Designing a minibinder against a CinA family protein

The surface this binder covers on its target, a CinA family protein from Eubacteriales, joins two regions. One is a helix and loop near the N terminus, and the other is a loop and helix near the C terminus. The binder, 66 residues long, lays two helices across them.

Target sequence: MATLITDKNYYNLMKDIDTSTLENTLVKELTERNMKISSAESCTGGMISQRITNVSGASNVFELGVCSYANRIKNKVLGVKNETLNTVGAVSEETATQMCEGIKELASSDIGVSTTGIAGPTGGTDKKPVGLVFIGIATKESTTIYRAELCHYTPHSRNEVRTMTTNLCMLLAIKATKNSEE

Starting binder: SEQDYRDMLAMVQSLLRQIRGAIKNLKGPNPARARESIAFNRNQIVLVVTHYIKEQRRKRRTGELQ

Structure prediction before any mutation:
Amino acid sequence: MATLITDKNYYNLMKDIDTSTLENTLVKELTERNMKISSAESCTGGMISQRITNVSGASNVFELGVCSYANRIKNKVLGVKNETLNTVGAVSEETATQMCEGIKELASSDIGVSTTGIAGPTGGTDKKPVGLVFIGIATKESTTIYRAELCHYTPHSRNEVRTMTTNLCMLLAIKATKNSEE
Amino acid sequence: SEQDYRDMLAMVQSLLRQIRGAIKNLKGPNPARARESIAFNRNQIVLVVTHYIKEQRRKRRTGELQ
């Protein structure tokens, strides 16, 4: 069962955080623990990879970033099952799980991060509205999926949904890094 | 509703704190990133407040028809 994060929850999570330094913190925490991270992106379009690689020293912790925009590529590169894509679809807890576990295995990293969602302005339905993004965090111990609804209270733009998702991914990856090897 | 106002206010407060934090980083090693964060969060405040005002106007029209 995915953990829900509305845009209200997002603002609360970020209230005491300088989001301009999240990627620096992530690289620092990974470096200190000799841990590696990889990303499997869809709706964020490479923003996670860009944010991480903008940090000096990122090459020591960042193994691989894949932007799998097409379902065929999610299957071919990340091993997302065609049955999953044909039933619950690319924007689902199941696809996010398979994406982050797939990238973690492909890169042999300690952490795999995934994003799949509907950044808008089009592509939403009643059941899968604009602003719906599934975020996956895979570690050795577990895989945790977050259901973000980033237009729940306020209709955020495409770029805002993608940026908010990227900030969430940075924060959640930091938390997973800190909890993985006490 | 009163909950709508409180939700809007909480979001604005969060955004202002993020801007304050990013301003401290203007003198840091990556001022361009800090400026991007300030601009993003400022634009978010405009969106949040504008959306709240728009919804208040819609609800007043509905309430007046009651």

All structures and outcomes here come from a model's predictions, and none from an experiment. Each mutant is built on and compared with the reference, the best design so far, which is initially the starting binder.

Q: What does H to M at position 51 do? This histidine in the binder's second helix hydrogen-bonds to the backbone of target Y153 and rests against T154 and P155.

A: Predicted affinity is lower. The model cannot place the mutant reliably, perhaps because methionine cannot replace the ring's hydrogen bond.

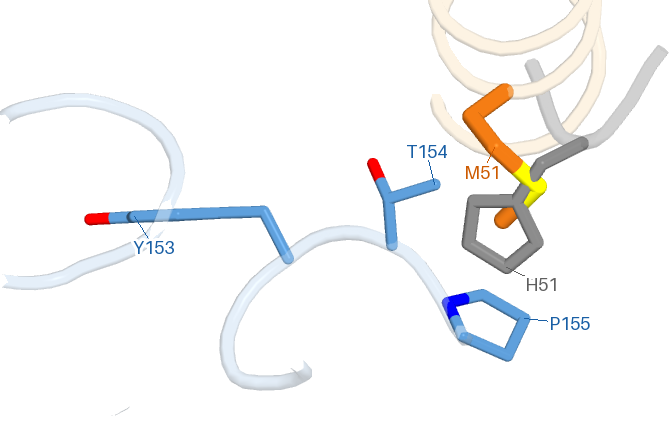
H to M at position 51 beside target Y153, T154 and P155, with the old side chain gray, the new one orange and target residues blue. Each close-up shows one of several predicted models, with close polar atoms joined by dashes; the text counts only contacts that most of the models share.

Q: In the binder's first helix, Q18 hydrogen-bonds to target T19. How does Q to H at position 18 fare?

A: The mutant is far less likely to bind, by the model, and its placement is uncertain. A rigid ring may be unable to put its polar atoms where glutamine does.

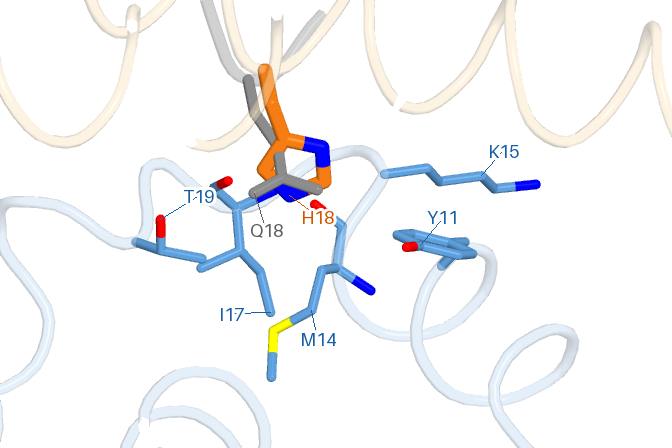
Q to H at position 18, with target Y11, M14, K15, I17 and T19.

Q: What about Q to K at position 18, again replacing the partner of target T19?

A: This is predicted to be strongly deleterious. No dependable binding mode emerges. Lysine is flexible, but it adds a charge and cannot accept hydrogen bonds, which may suit this site poorly.

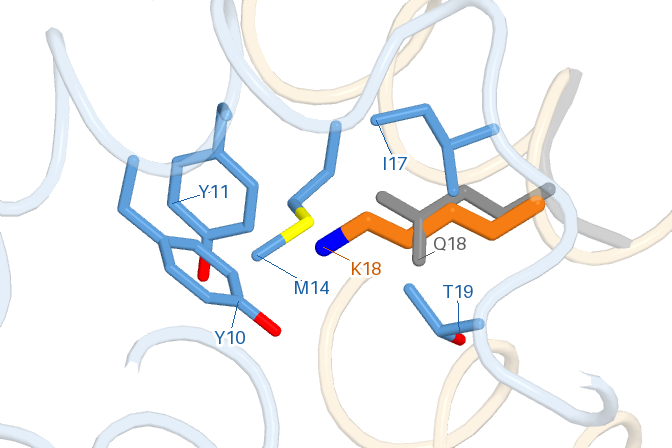
Q to K at position 18, overlaid on the earlier design's pose, with target Y10, Y11, M14, I17 and T19.

Q: What happens when D to L at position 7 accompanies Q to M at position 18? Binder D7, in the first helix, forms a salt bridge with target K8, and binder Q18 bonds to target T19.

A: Predicted affinity is much lower, and the complex is poorly defined. Both substitutions remove polar interactions, so the blame cannot be assigned to either alone.

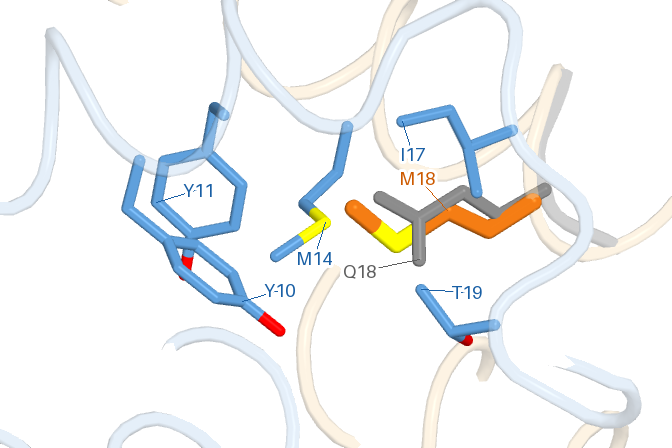
Q to M at position 18, overlaid on the earlier design's pose, with target Y10, Y11, M14, I17 and T19.

Q: And D to Q at position 7 by itself, where the aspartate lies against target K8 and pairs with its charge?

A: By the model, the mutant is less likely to bind. It has no trustworthy pose. Glutamine is polar but uncharged, which suggests that the salt bridge matters.

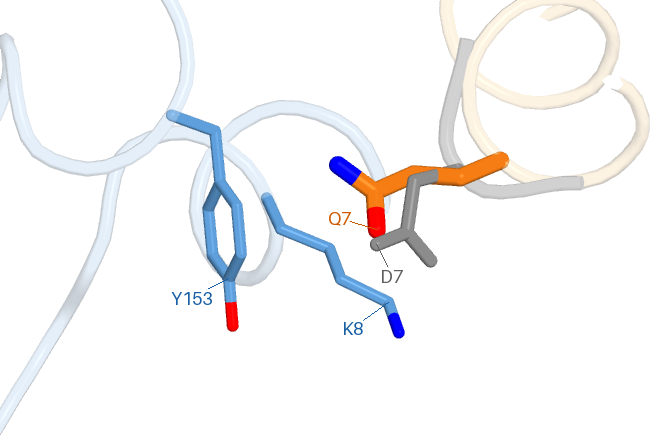
D to Q at position 7, with target K8 and Y153.

Q: Binder A34 and N43, in the second helix, only graze target S20 and E160, respectively. What comes of A to G at position 34 with N to D at position 43?

A: The pair is predicted to be deleterious. Neither new residue keeps a stable target contact. Binder Q18 gains hydrogen bonds to the backbone of target M14, I17 and T19, while binder N25 loses its bond to target D18. Glycine may loosen the helix, or aspartate may repel target E160, but the effects are not separated.

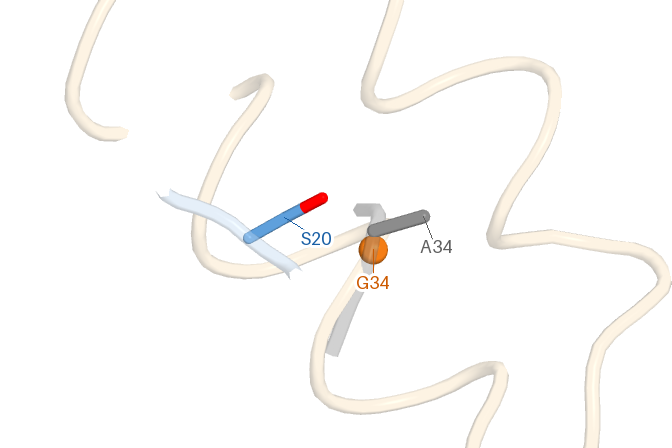
A to G at position 34, with target S20.

Q: How does the design take Q to Y at position 44? This second-helix glutamine hydrogen-bonds to target Y11 and sits against E160.

A: Predicted affinity is far lower. The model finds no convincing arrangement, possibly because the bulky ring cannot fit between the binder helix and the target.

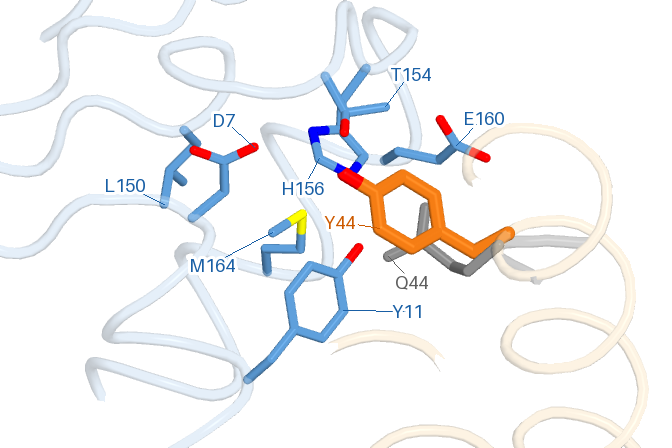
Q to Y at position 44, overlaid on the earlier design's pose, with target D7, Y11, L150, T154, H156, E160 and M164.

Q: Binder F40, in the second helix, lies against target E160 and T163. What is the effect of F to I at position 40?

A: The model rates this mutant much less likely to bind and leaves its position in doubt. Isoleucine is hydrophobic too, but probably lacks the reach and flat face to cover this part of the target helix.

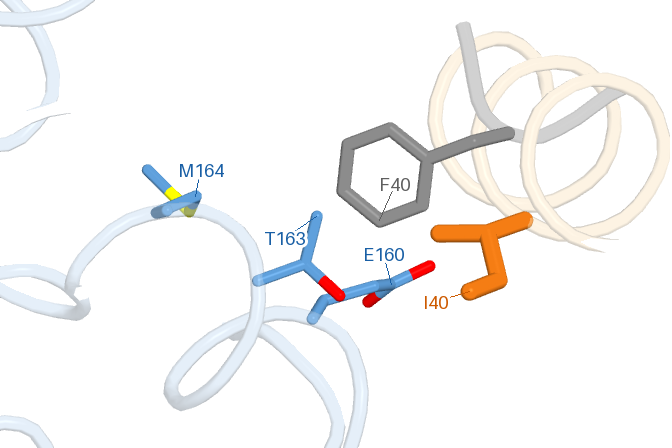
F to I at position 40, with target E160, T163 and M164.

Q: What follows from I to T at position 23 with N to S at position 43? Binder I23, in the first helix, has no lasting target contact, and N43 just brushes target E160.

A: Predicted affinity is higher, and this mutant becomes the reference. Binder T23 still makes no consistent contact, and S43 only skims target E160. The contacts do not explain the gain, and neither substitution can be credited alone.

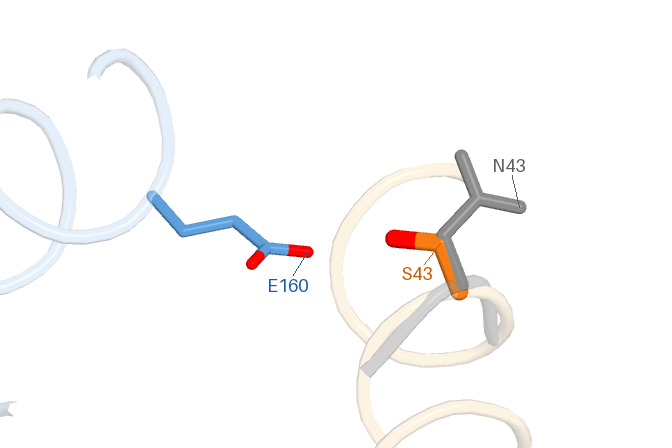
N to S at position 43, with target E160.

Q: In the binder's first helix, G21 scarcely reaches target D18. What does G to F at position 21 bring?

A: It is predicted to be strongly beneficial and is carried into the reference. The ring settles against target D16, I17 and D18, and binder Q18 gains hydrogen bonds to the backbone of target M14, I17 and T19. Phenylalanine likely covers loop surface that glycine left bare, and may also steady the helix.

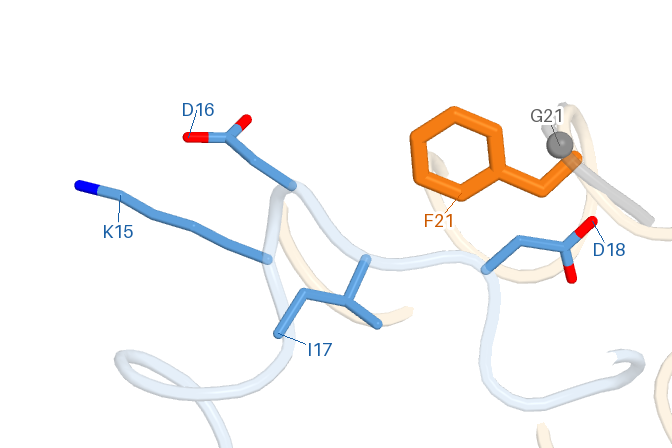
G to F at position 21, with target K15, D16, I17 and D18.

Q: How does Q to G at position 44 compare, given the glutamine's hydrogen bond to target Y11 and contact with E160?

A: The mutant is more likely to bind, by the model, and becomes the reference. Glycine gives up the hydrogen bond and hardly meets target E160. Taken with the tyrosine result, this suggests a cramped site where relieving crowding outweighs that bond.

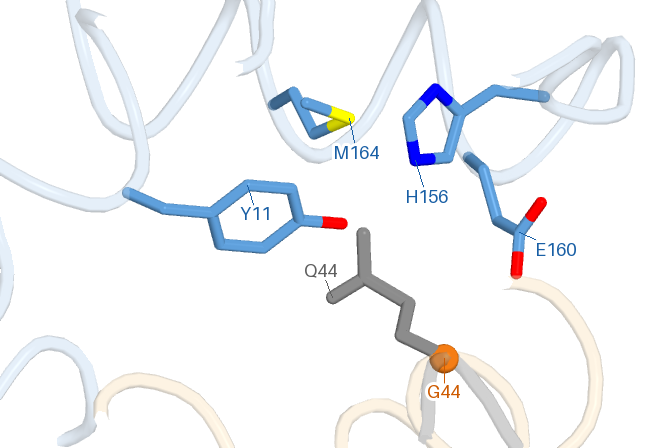
Q to G at position 44, with target Y11, H156, E160 and M164.

Q: What of F to Q at position 40, replacing the ring that covers target E160 and T163?

A: Predicted affinity is much lower. Glutamine makes only glancing contact with target N159 and T163. As with isoleucine, losing the broad aromatic face is the likely cause.

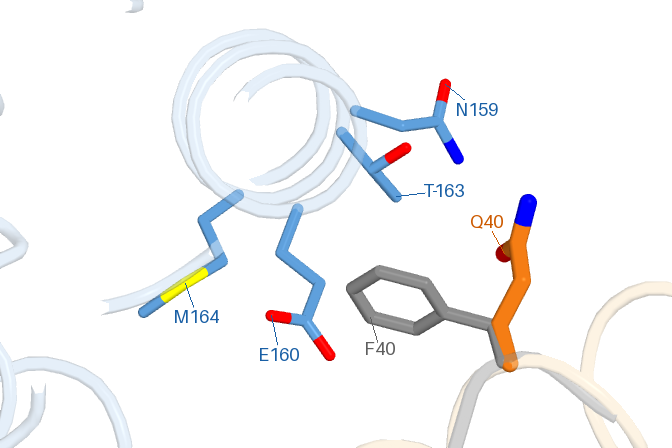
F to Q at position 40, with target N159, E160, T163 and M164.

Q: Binder Q18 now hydrogen-bonds to the backbone of target M14, I17 and T19, and also bonds to and nestles against T19 itself. What does Q to R at position 18 do?

A: The substitution is predicted to be severely deleterious. The model cannot settle on a pose. Arginine is longer, charged and, like lysine, only a donor, so it probably cannot reproduce the amide's network.

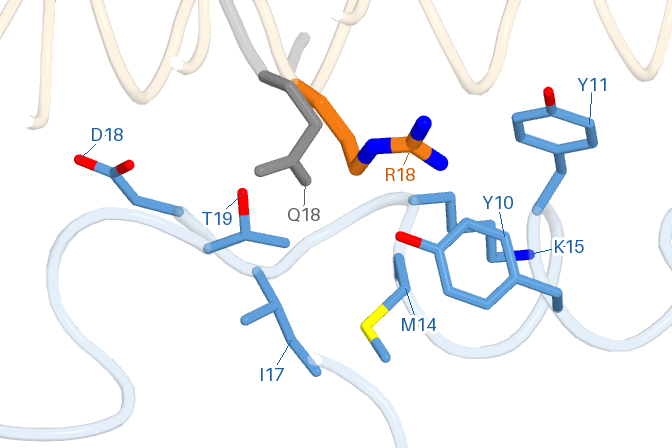
Q to R at position 18, with target Y10, Y11, M14, K15, I17, D18 and T19.

Q: And Q to T at position 18, in place of that same network with target M14, I17 and T19?

A: This mutant is far less likely to bind, by the model. Threonine keeps a hydrogen bond to the backbone of target M14, and its own backbone bonds to that of K15, but the links to I17 and T19 disappear. It seems too short to span the loop.

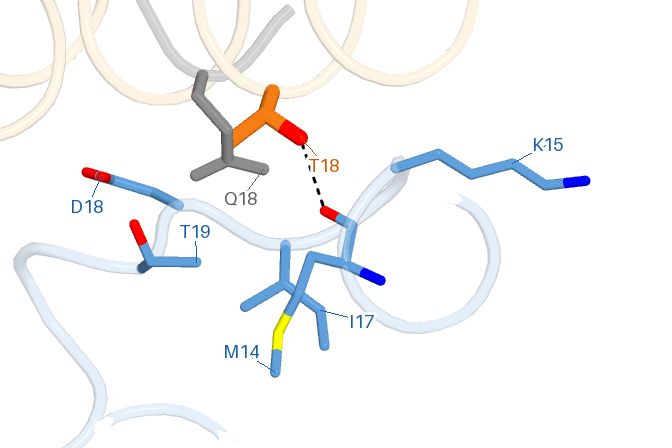
Q to T at position 18, with target M14, K15, I17, D18 and T19.

Q: Binder M11, in the first helix, leans on target Y11. Where does M to W at position 11 lead?

A: Predicted affinity is lower. Tryptophan touches more of the target, reaching D7, K8, Y11 and Y153, but binder D7 no longer lies snugly against target K8. The large ring may gain its contacts by disturbing a neighbor's fit.

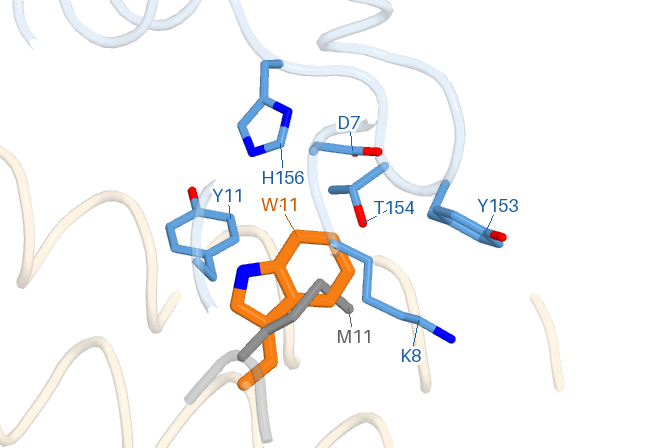
M to W at position 11, with target D7, K8, Y11, Y153, T154 and H156.

Q: What about L to N at position 15 with L to V at position 47? Binder L15 contacts target Y11 from the first helix, and L47 contacts target T154 and H156 from the second.

A: Together they are predicted to be deleterious. Asparagine only grazes target Y11, and valine sits loosely by T154, P155, H156 and E160. Weaker hydrophobic packing is a plausible cause, though each substitution's share is unknown.

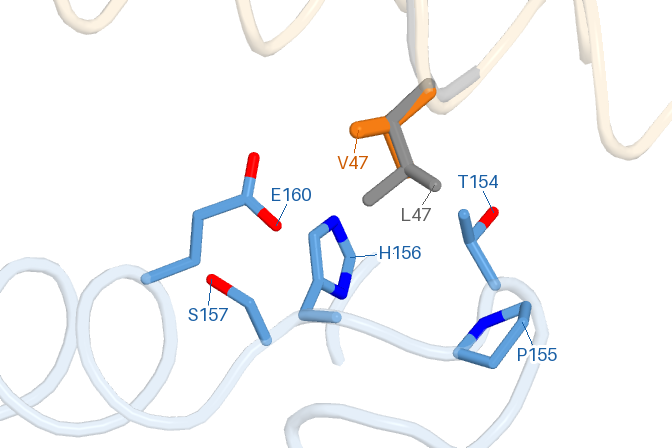
L to V at position 47, with target T154, P155, H156, S157 and E160.

Q: Binder S43 lightly touches target E160. What is the result of S to R at position 43?

A: The substitution is predicted to be neutral, so the reference keeps serine. Arginine only brushes target N159 and E160 and forms no salt bridge, which suggests that this position lies at the edge of the interface.

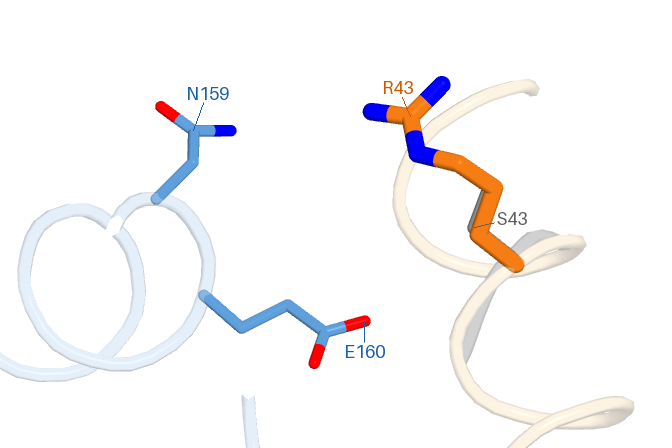
S to R at position 43, with target N159 and E160.

The best design overall carries G to F at position 21, I to T at position 23, N to S at position 43 and Q to G at position 44. Its predicted affinity is much higher than the starting binder's, and the model is confident of its interface.

Final binder: SEQDYRDMLAMVQSLLRQIRFATKNLKGPNPARARESIAFNRSGIVLVVTHYIKEQRRKRRTGELQ

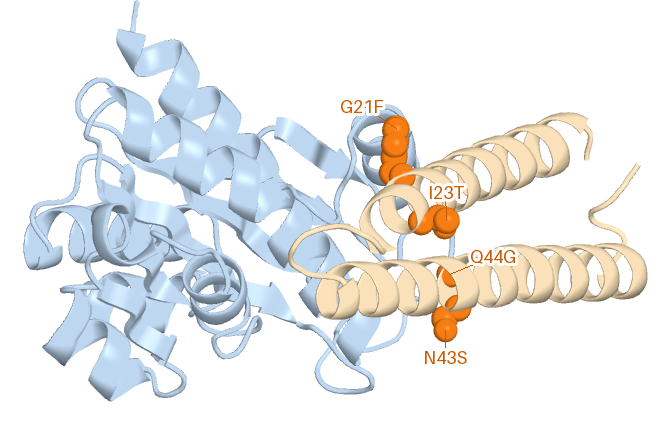
The whole final complex, with the target pale blue, the binder pale orange and side chains that differ from the start as orange spheres.

On the binder's first helix, the predictions favor glutamine at position 18, whose amide can donate and accept hydrogen bonds along the target's N-terminal loop, and phenylalanine at position 21 to cover that loop. They also favor aspartate at position 7 opposite target K8, methionine over tryptophan at position 11 and, less certainly, leucine at position 15 against target Y11.

On the second helix, they favor an aromatic ring at position 40 over target E160 and T163, glycine at position 44, histidine at position 51 for the backbone of target Y153 and, tentatively, leucine at position 47. Position 43 accepts serine or arginine. Binder S14, R17, N25, R33 and S37 also contact the target, but their importance is untested.

The predictions argue against replacing binder Q18 or F40, removing the polar interactions at positions 7 and 51, or forcing large rings into positions 11 and 44.